# Nanobody contacts on a Thermoactinomyces DUF302 protein

A tyrosine on the N-terminal strand marked this site on the target, a DUF302 domain-containing protein from Thermoactinomyces. All structures and binding effects described here were computed, not measured.

Target sequence: MYSYVVDVKGASTEQVLKRLEEKIAEHKFRLLWKYDISTKLFEQGIRFNQPYYILELSHADLTKQLLTEHPDCGFLLPAKCMVYWDQEKNTVRLGVLRLSELAKEVESERVKRIAGQLEKRLVEMVNQCTGEEMAS

Starting nanobody: QVQLQESGGGLVQAGGSLRLSCAASGSISSIYYRTWYRQAPGKQREWVATMYSEGGTYYASSVEGRFTLSRDNAKNTVYLQMNSLKPEDTAVYYCNLYQGGRHYWGQGTQVTVSS

Computed backbone of the complex, before any changes:
Amino acid sequence: MYSYVVDVKGASTEQVLKRLEEKIAEHKFRLLWKYDISTKLFEQGIRFNQPYYILELSHADLTKQLLTEHPDCGFLLPAKCMVYWDQEKNTVRLGVLRLSELAKEVESERVKRIAGQLEKRLVEMVNQCTGEEMAS
Amino acid sequence: QVQLQESGGGLVQAGGSLRLSCAASGSISSIYYRTWYRQAPGKQREWVATMYSEGGTYYASSVEGRFTLSRDNAKNTVYLQMNSLKPEDTAVYYCNLYQGGRHYWGQGTQVTVSS
């Protein structure tokens, strides 16, 4: 499975996005790019009537370790998150790309371990963005 | 549809151990992940540990080295072995299964660690 996803109830997509941006810095990531899909598609004349954001994140130390171990690991980077409204499930979804799944093709236990460290930080980070919906 | 049942919670003194179980029933995919969360009163839900169907386990920093995931595939059951328990581990522990784009939740089991 290539993704780790949490559902966030009782918040808007924008509220979850704000929480995520706050947690990114706390977990030693840098936000490189925020891609507002619905706005960008609308600018191109394509209607997509639901909030959808893709974020690209850098972790400087783990990026250096990964590329030093195996330069082709640039294909695994940057770390990717998504925040969107799921209309069918009536919830905000916050997810990350599982780097450990992508790293399976690399025949290096050190690469797999570094990718796992990066994935663990991402999983921990997104779980910290869900704090209000579990109060049921 | 999937149903989850947690068990194994209880009262234990600090330094003690408990093993939680999460049995899954219904239509279980070959591609999933199983997660333990915990929530103390008045606090946000905290991620504890995740086990992927392919193998691979990850632990929150607060429990790494003390808690261990394992599974029995024949019983569709995941276990959380909790050793060296501390009062701050006191919470309701929830089991979660993610498959087919959906989260399934258990009802929770109380763990209380006394000083």
């Amino acid at each position: 499975m290539y993704s780790y996803v949490v559902d966030v109830k009782g918040a808007s997509t924008e509220q979850v996005l704000k929480r995520l941006e706050e947690k990114i810095a706390e977990h030693k990531f840098r936000l490189l790019w925020k891609y507002d899909i619905s706005t960008k598609l609308f600018e191109q004349g394509i209607r997509f009537n639901q909030p959808y954001y893709i974020l690209e994140l850098s972790h400087a130390d783990l990026t250096k370790q990964l590329l030093t171990e195996h330069p082709d690991c640039g294909f695994l980077l940057p770390a990717k998150c998504m925040v969107y409204w799921d209309q069918e499930k009536n919830t905000v979804r916050l997810g990350v790309l599982r780097l450990s799944e992508l790293a399976k093709e690399v025949e290096s236990e050190r690469v797999k371990r570094i990718a796992g460290q990066l994935e663990k930080r991402l999983v921990e980070m997104v779980n910290q963005c869900t704090g209000e919906e579990m109060a049921s | 549809q999937v149903q989850l049942q947690e068990s194994g919670g209880g009262l234990v003194q600090a330094g003690g151990s408990l093993r939680l179980s999460c049995a899954a029933s219904g239509s279980i995919s070959s591609i999933y992940y199983r997660t333990w969360y915990r929530q103390a009163p008045g606090k946000q839900r905290e991620w504890v540990a995740t086990m992927y169907s392919e193998g691979g386990t990850y632990y929150a920093s607060s429990v790494e080295g003390r808690f261990t995931l394992s599974r029995d595939n024949a019983k569709n059951t995941v276990y959380l072995q909790m050793n060296s328990l501390k009062p701050e581990d006191t919470a309701v522990y929830y089991c979660n299964l993610y498959q087919g784009g959906r989260h399934y939740w258990g009802q929770g089991t109380q763990v209380t660690v006394s000083s």

Numbering runs sequentially along each chain, without an antibody scheme, and residues belong to the nanobody unless assigned to the target.

In the starting model, CDR1 and CDR3 lay along the target's Met1 to Asp7. CDR2 reached the target's Arg98 and joined the framework against the target helix carrying Glu119 to Asn127. Each trial was built on the running best and compared with it.

## The strand edge and the helix

The predicted verdict on Thr35Glu/His103Phe was greatly reduced binding. His103 had hydrogen-bonded to the backbone of target Val5 and rested against target Asp7, while Thr35 had only grazed target Tyr4. The variant could not be placed reliably. Phenylalanine cannot make that hydrogen bond, and glutamate may have buried a charge, but their effects were not separated.

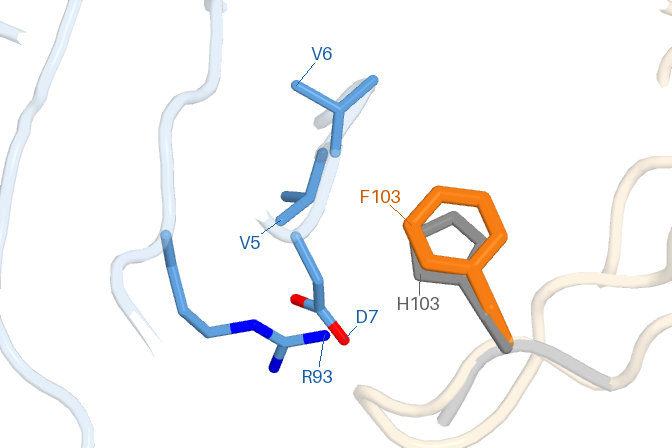
His103Phe is overlaid on the earlier pose, with the old side chain gray, the new one orange, and target Val5, Val6, Asp7 and Arg93 blue. In every panel, a dashed line is a polar contact in that particular model; the text counts only contacts that most of the models share.

The Tyr32Leu/Tyr58Gly variant's computed affinity decreased sharply. Tyr32 had hardly met the target, but Tyr58 had hydrogen-bonded to the target's Ser100 and covered its Gly116 and Glu119. No dependable pose emerged, and losing the Tyr58 side chain seemed the likelier cause.

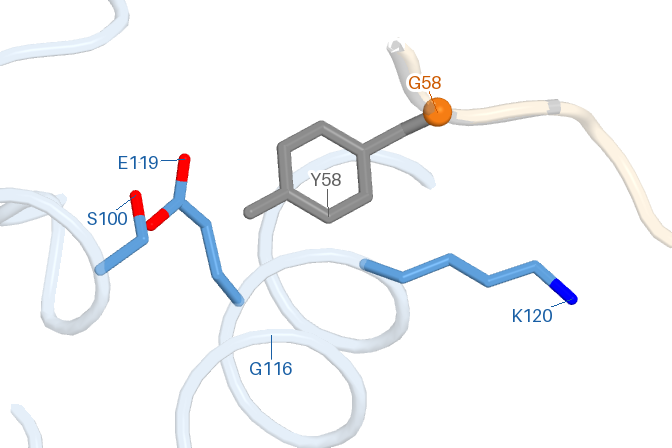
Tyr58Gly is overlaid on the earlier pose beside target Ser100, Gly116, Glu119 and Lys120.

Tyr98Lys was worth a look, because it severely impaired predicted binding. The ring had lain against the target's Met1, Val5 and Arg93, and the variant had no convincing pose. In this background, trading an aromatic surface for a positive charge near an arginine was probably costly.

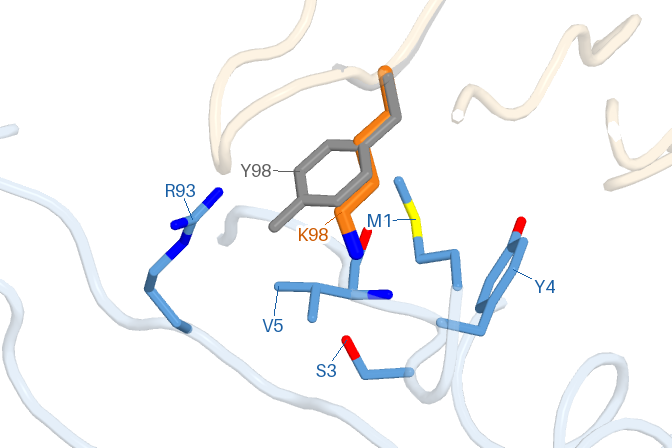
Tyr98Lys is overlaid on the earlier pose near target Met1, Val5 and Arg93.

The model output for Ile31Lys/Tyr98Gly was strongly impaired binding. Both original side chains had touched target Met1, and the variant's placement was uncertain. Removing nonpolar cover from the start of the strand was a plausible reason.

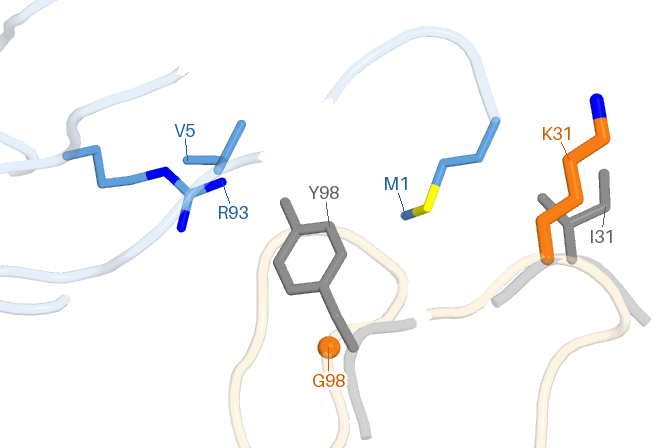
Ile31Lys/Tyr98Gly is shown with target Met1, Val5 and Arg93.

When Thr57Ala/Tyr59Leu was introduced, the predicted verdict for binding was improvement. Position 57 had no lasting target contact before or after. Tyr59 had only brushed target Lys120, whereas Leu59 hydrogen-bonded to it through its own backbone. Tyr58 also settled against that lysine, while Ser61 lost its hydrogen bond to it. This suggested a small adjustment of CDR2, attributable to neither replacement alone. Both entered the running best.

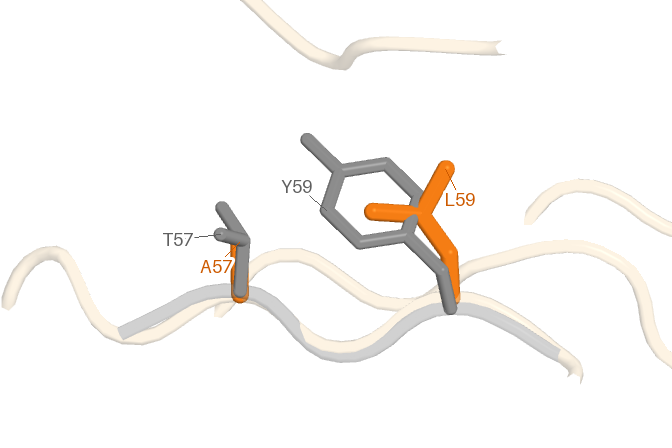
Thr57Ala/Tyr59Leu is shown with no target residue near enough to draw.

## The N-terminal methionine and tyrosine

Ile31Lys/Tyr98Lys greatly weakened modelled binding. Ile31 had rested on target Met1, and Tyr98 on target Met1 and Val5. With lysines at both positions, no trustworthy pose was found, perhaps because nothing replaced that nonpolar contact.

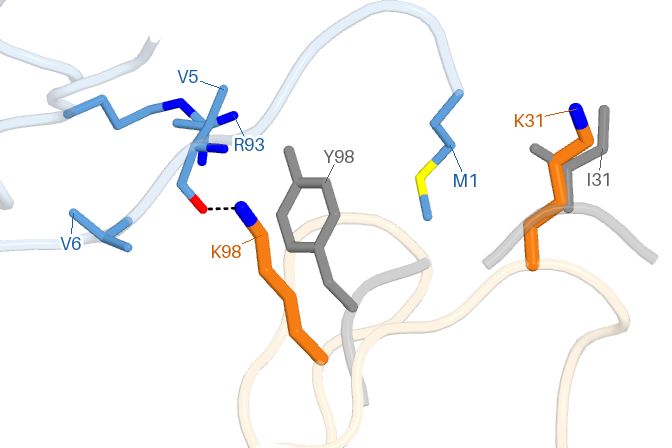
Ile31Lys/Tyr98Lys is shown with target Met1, Val5, Val6 and Arg93.

The computed verdict on Tyr52Leu/Tyr98Lys was improved binding. The pose shifted. Leu52 gave up the tyrosine's hydrogen bond to target Glu119, kept contact with target Arg98 and reached target Met1 and Tyr4. Lys98 replaced ring packing with a hydrogen bond to the target's Val5 backbone and a salt bridge to its Asp7, despite lying near its Arg93.

Elsewhere, Thr50 gained a hydrogen bond to target Tyr4, Tyr58 left target Gly116 and Lys120 for that same ring, and Tyr37 lost its bond to target Asn127. Since Lys98 had fared badly earlier, Leu52 probably allowed a pose that accommodated it. The pair was carried forward.

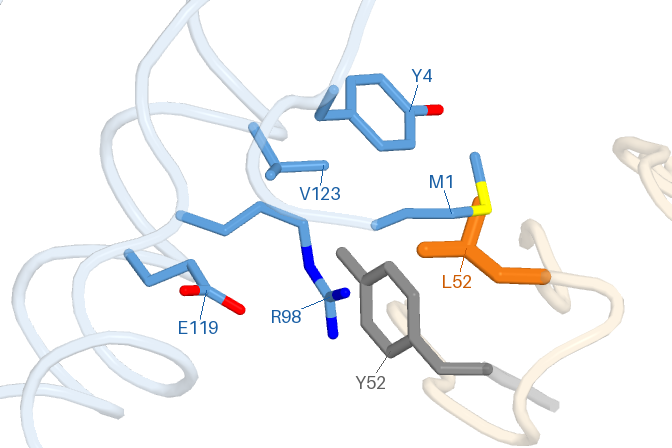
Tyr52Leu is shown among target Met1, Tyr4, Arg98, Glu119 and Val123.

The Tyr33Glu/Leu52Phe variant's predicted affinity decreased steeply. Both original residues had packed against target Met1 and Tyr4, and Tyr33 had also touched target Val5 and hydrogen-bonded to its backbone. The new pose was too uncertain to interpret. A charge on this nonpolar patch, crowding by phenylalanine, or both could have been responsible.

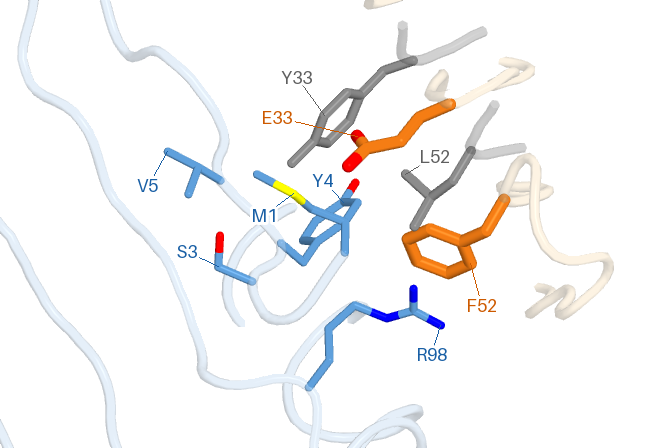
Tyr33Glu/Leu52Phe is shown with target Met1, Tyr4, Val5 and Arg98.

Tyr33Gln merited a look, because it impaired modelled binding. Glutamine kept the hydrogen bond to the target's Val5 backbone but lost the packing against its Met1, Tyr4 and Val5. Leu52 also slipped off target Met1. The hydrogen bond alone apparently could not stand in for the ring.

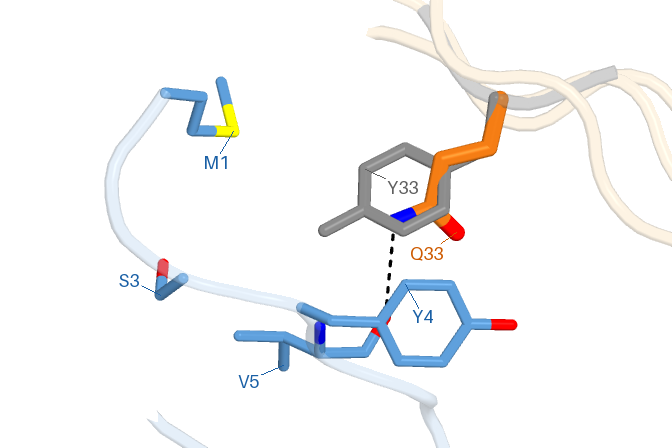
Tyr33Gln is shown beside target Met1, Ser3, Tyr4 and Val5.

## The arginine loop and the neighbouring strand

For Glu54Trp/Gly100Ala, the model returned impaired binding. Trp54 still lay against target Met1, but lost the glutamate's hydrogen bond to that residue's backbone and its salt bridge with target Arg98. The Gly55 backbone picked up the arginine, while Tyr33 and Leu52 lost their packing on the methionine. Position 100 only skimmed target Lys89 either way, making position 54 the likelier cause.

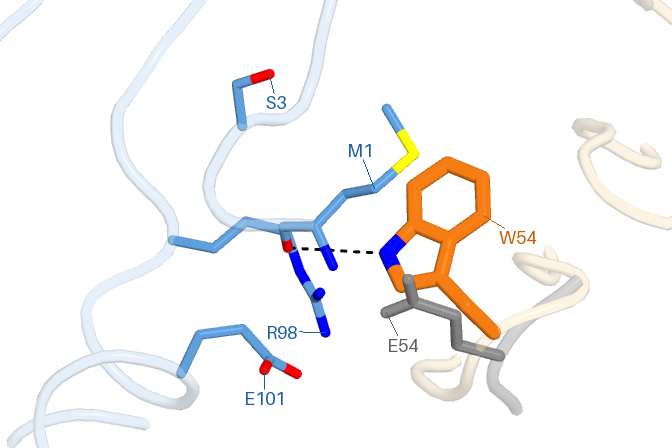
Glu54Trp is shown with target Met1, Ser3, Arg98 and Glu101.

With Thr50Val/Gly101Ser introduced, the expected result for binding was impairment. Valine kept the contact with target Tyr4 but had no hydroxyl to hydrogen-bond to it. Where Gly101 had scarcely reached target Lys89, Ser101 packed against it and bonded to target Asp7 and Arg93. The lost hydroxyl may have outweighed these gains, although replacing a loop glycine can also introduce strain.

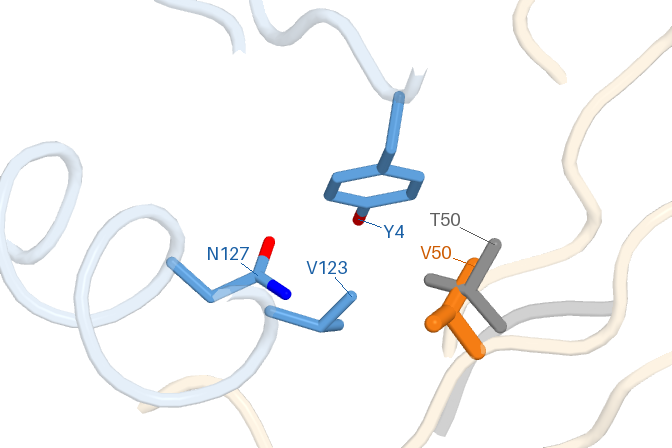
Thr50Val is shown with target Tyr4, Val123 and Asn127.

Gly56Val strengthened predicted binding. Glycine and valine each only grazed target Arg98, and Glu54 lost its packing against target Met1, so the contacts did not explain the gain. Valine may have restricted the loop's motion. It joined the running best.

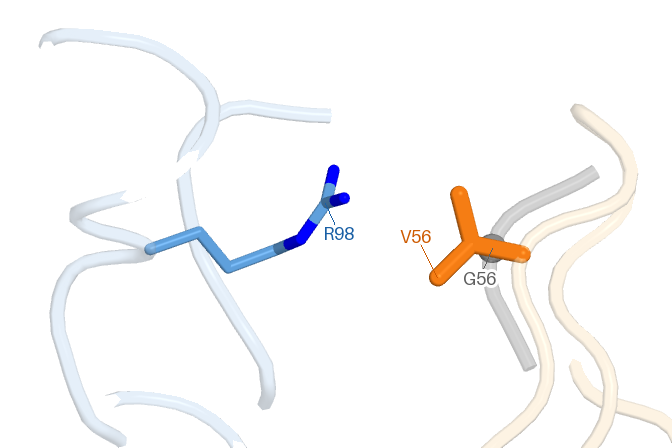
Gly56Val is shown beside target Arg98.

The modelled verdict on Lys98Gln was essentially unchanged binding. Glutamine gave up the salt bridge with target Asp7 but avoided the like charge near target Arg93. It hydrogen-bonded to the target backbone at Val5 and Asp7 and lay against target Val6 and Asp7. These exchanges, with some rearrangement elsewhere, seemed to balance. The running best kept Lys98.

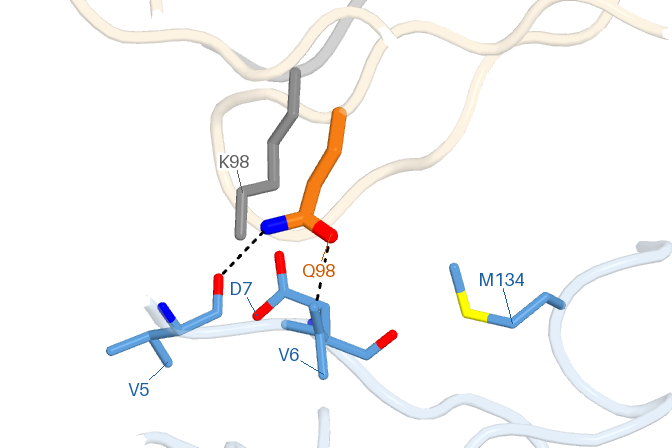
Lys98Gln is shown with target Val5, Val6, Asp7 and Met134.

The Ser53Trp/Val56Gln variant's computed affinity decreased. Trp53 packed against target Met1, which serine had barely reached, but Leu52 lost that contact and Arg45 left target Met134. Gln56 remained at the fringe of target Arg98. Tryptophan may have displaced a more useful contact, or the loss of valine may have mattered.

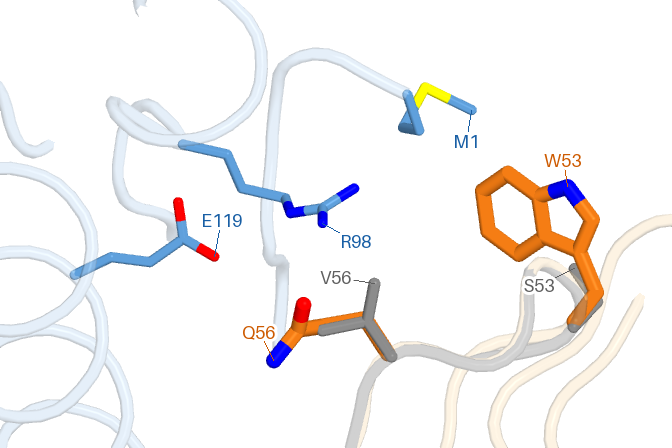
Ser53Trp/Val56Gln is shown with target Met1, Arg98 and Glu119.

## The CDR1 and CDR2 face

Arg34Tyr/Leu59Tyr was worth a look, because it hardly moved predicted binding. Neither position held a steady target contact before or after, so Leu59 no longer had its earlier bond to target Lys120. Both positions appeared tolerant in this pose, and neither replacement was kept.

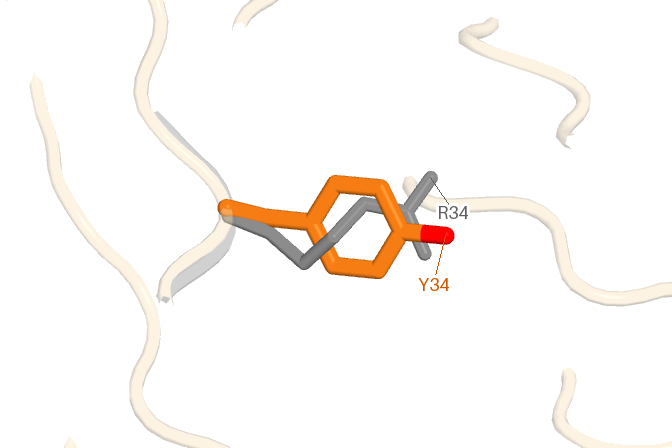
Arg34Tyr is shown with no target residue close enough to draw.

The model output for Tyr33Phe/Tyr58Asn was severely impaired binding. Tyr58 had spanned the target's Tyr4, Glu119 and Val123 while hydrogen-bonding to its Arg98 and Glu119. Asparagine was probably too short to do the same, and Phe33 lacked the hydroxyl for bonding to the target's Val5 backbone. No reliable pose emerged, and either loss could have dominated.

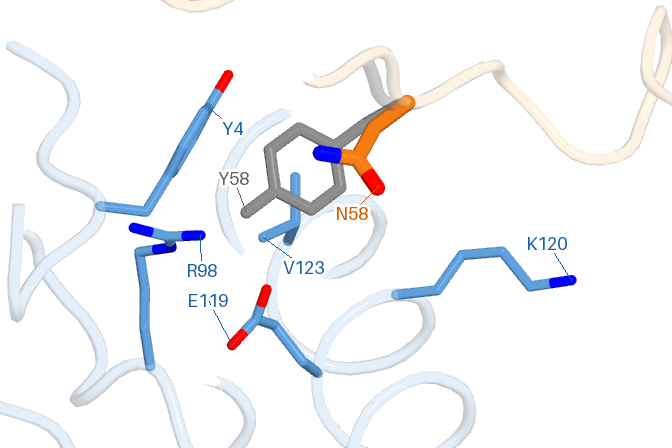
Tyr58Asn is overlaid on the earlier pose among target Tyr4, Arg98, Glu119, Lys120 and Val123.

When Glu54Leu/Val56Ala was introduced, the computed verdict for binding was a large impairment. Leu54 barely reached target Met1, losing both the hydrogen bond to its backbone and the salt bridge to target Arg98. Relief from the like charge of target Glu101 apparently did not compensate. Ala56 only brushed the arginine, as valine had, but may have shared the cost.

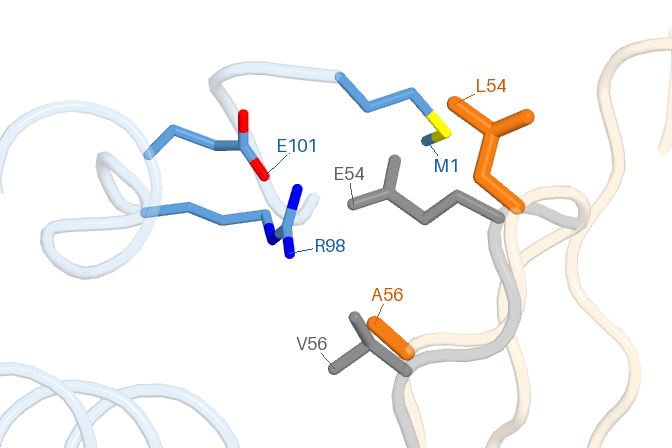
Glu54Leu/Val56Ala is shown with target Met1, Arg98 and Glu101.

Tyr33Trp/Val56Gln weakened predicted binding. Tryptophan covered the target's Met1, Tyr4 and Val5 but lacked the tyrosine's hydrogen bond to the strand backbone. That loss was a plausible cause, although Gln56, still marginal to target Arg98, was never tested alone.

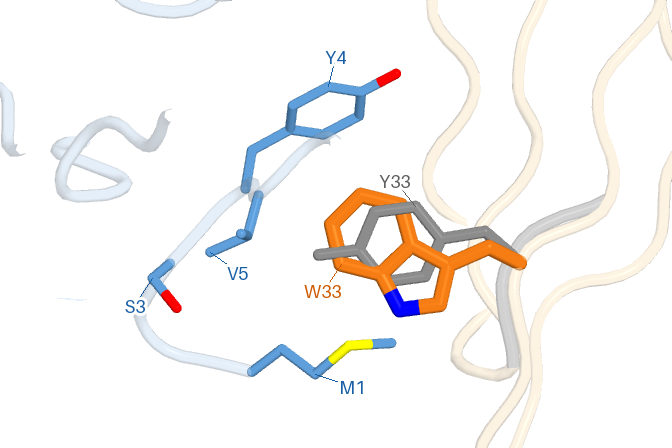
Tyr33Trp is shown with target Met1, Ser3, Tyr4 and Val5.

## The whole interface

The overall best design carried Tyr52Leu/Gly56Val/Thr57Ala/Tyr59Leu/Tyr98Lys. Its predicted binding was far better than the starting nanobody's, and its interface was modelled with confidence.

Final sequence: QVQLQESGGGLVQAGGSLRLSCAASGSISSIYYRTWYRQAPGKQREWVATMLSEGVAYLASSVEGRFTLSRDNAKNTVYLQMNSLKPEDTAVYYCNLKQGGRHYWGQGTQVTVSS

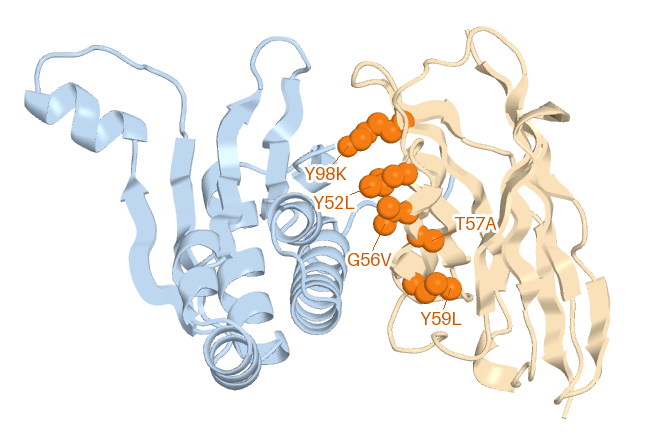
The final complex is shown with the target pale blue, the nanobody pale orange and the side chains that differ from the start as orange spheres.

The predictions favored nonpolar cover for the target's Met1 and Tyr4, bordered by polar partners. Position 33 was best as tyrosine, which supplied both a ring and a hydrogen bond to the strand edge. Leucine suited position 52 when paired with lysine or glutamine at 98, either of which could bond to the target's backbone and engage its Asp7. Valine was preferred to glycine at 56, for reasons the contacts left unexplained.

Paired replacements suggested, less firmly, keeping a hydroxyl at 50 for target Tyr4, an acid at 54 for target Arg98, and tyrosine at 58 between strand and helix. Framework contacts, including Trp47 on the helix, Glu64 with target Lys120, and Tyr37, Arg45 and Trp105 around target Met134, completed the interface but went untested.

The predictions disfavored variants that removed the ring at 33 or 58, put a hydrophobic residue at 54, or replaced Tyr98 while Tyr52 remained. Variants adding larger aromatic side chains around target Met1 also fared worse, even when they made new contacts.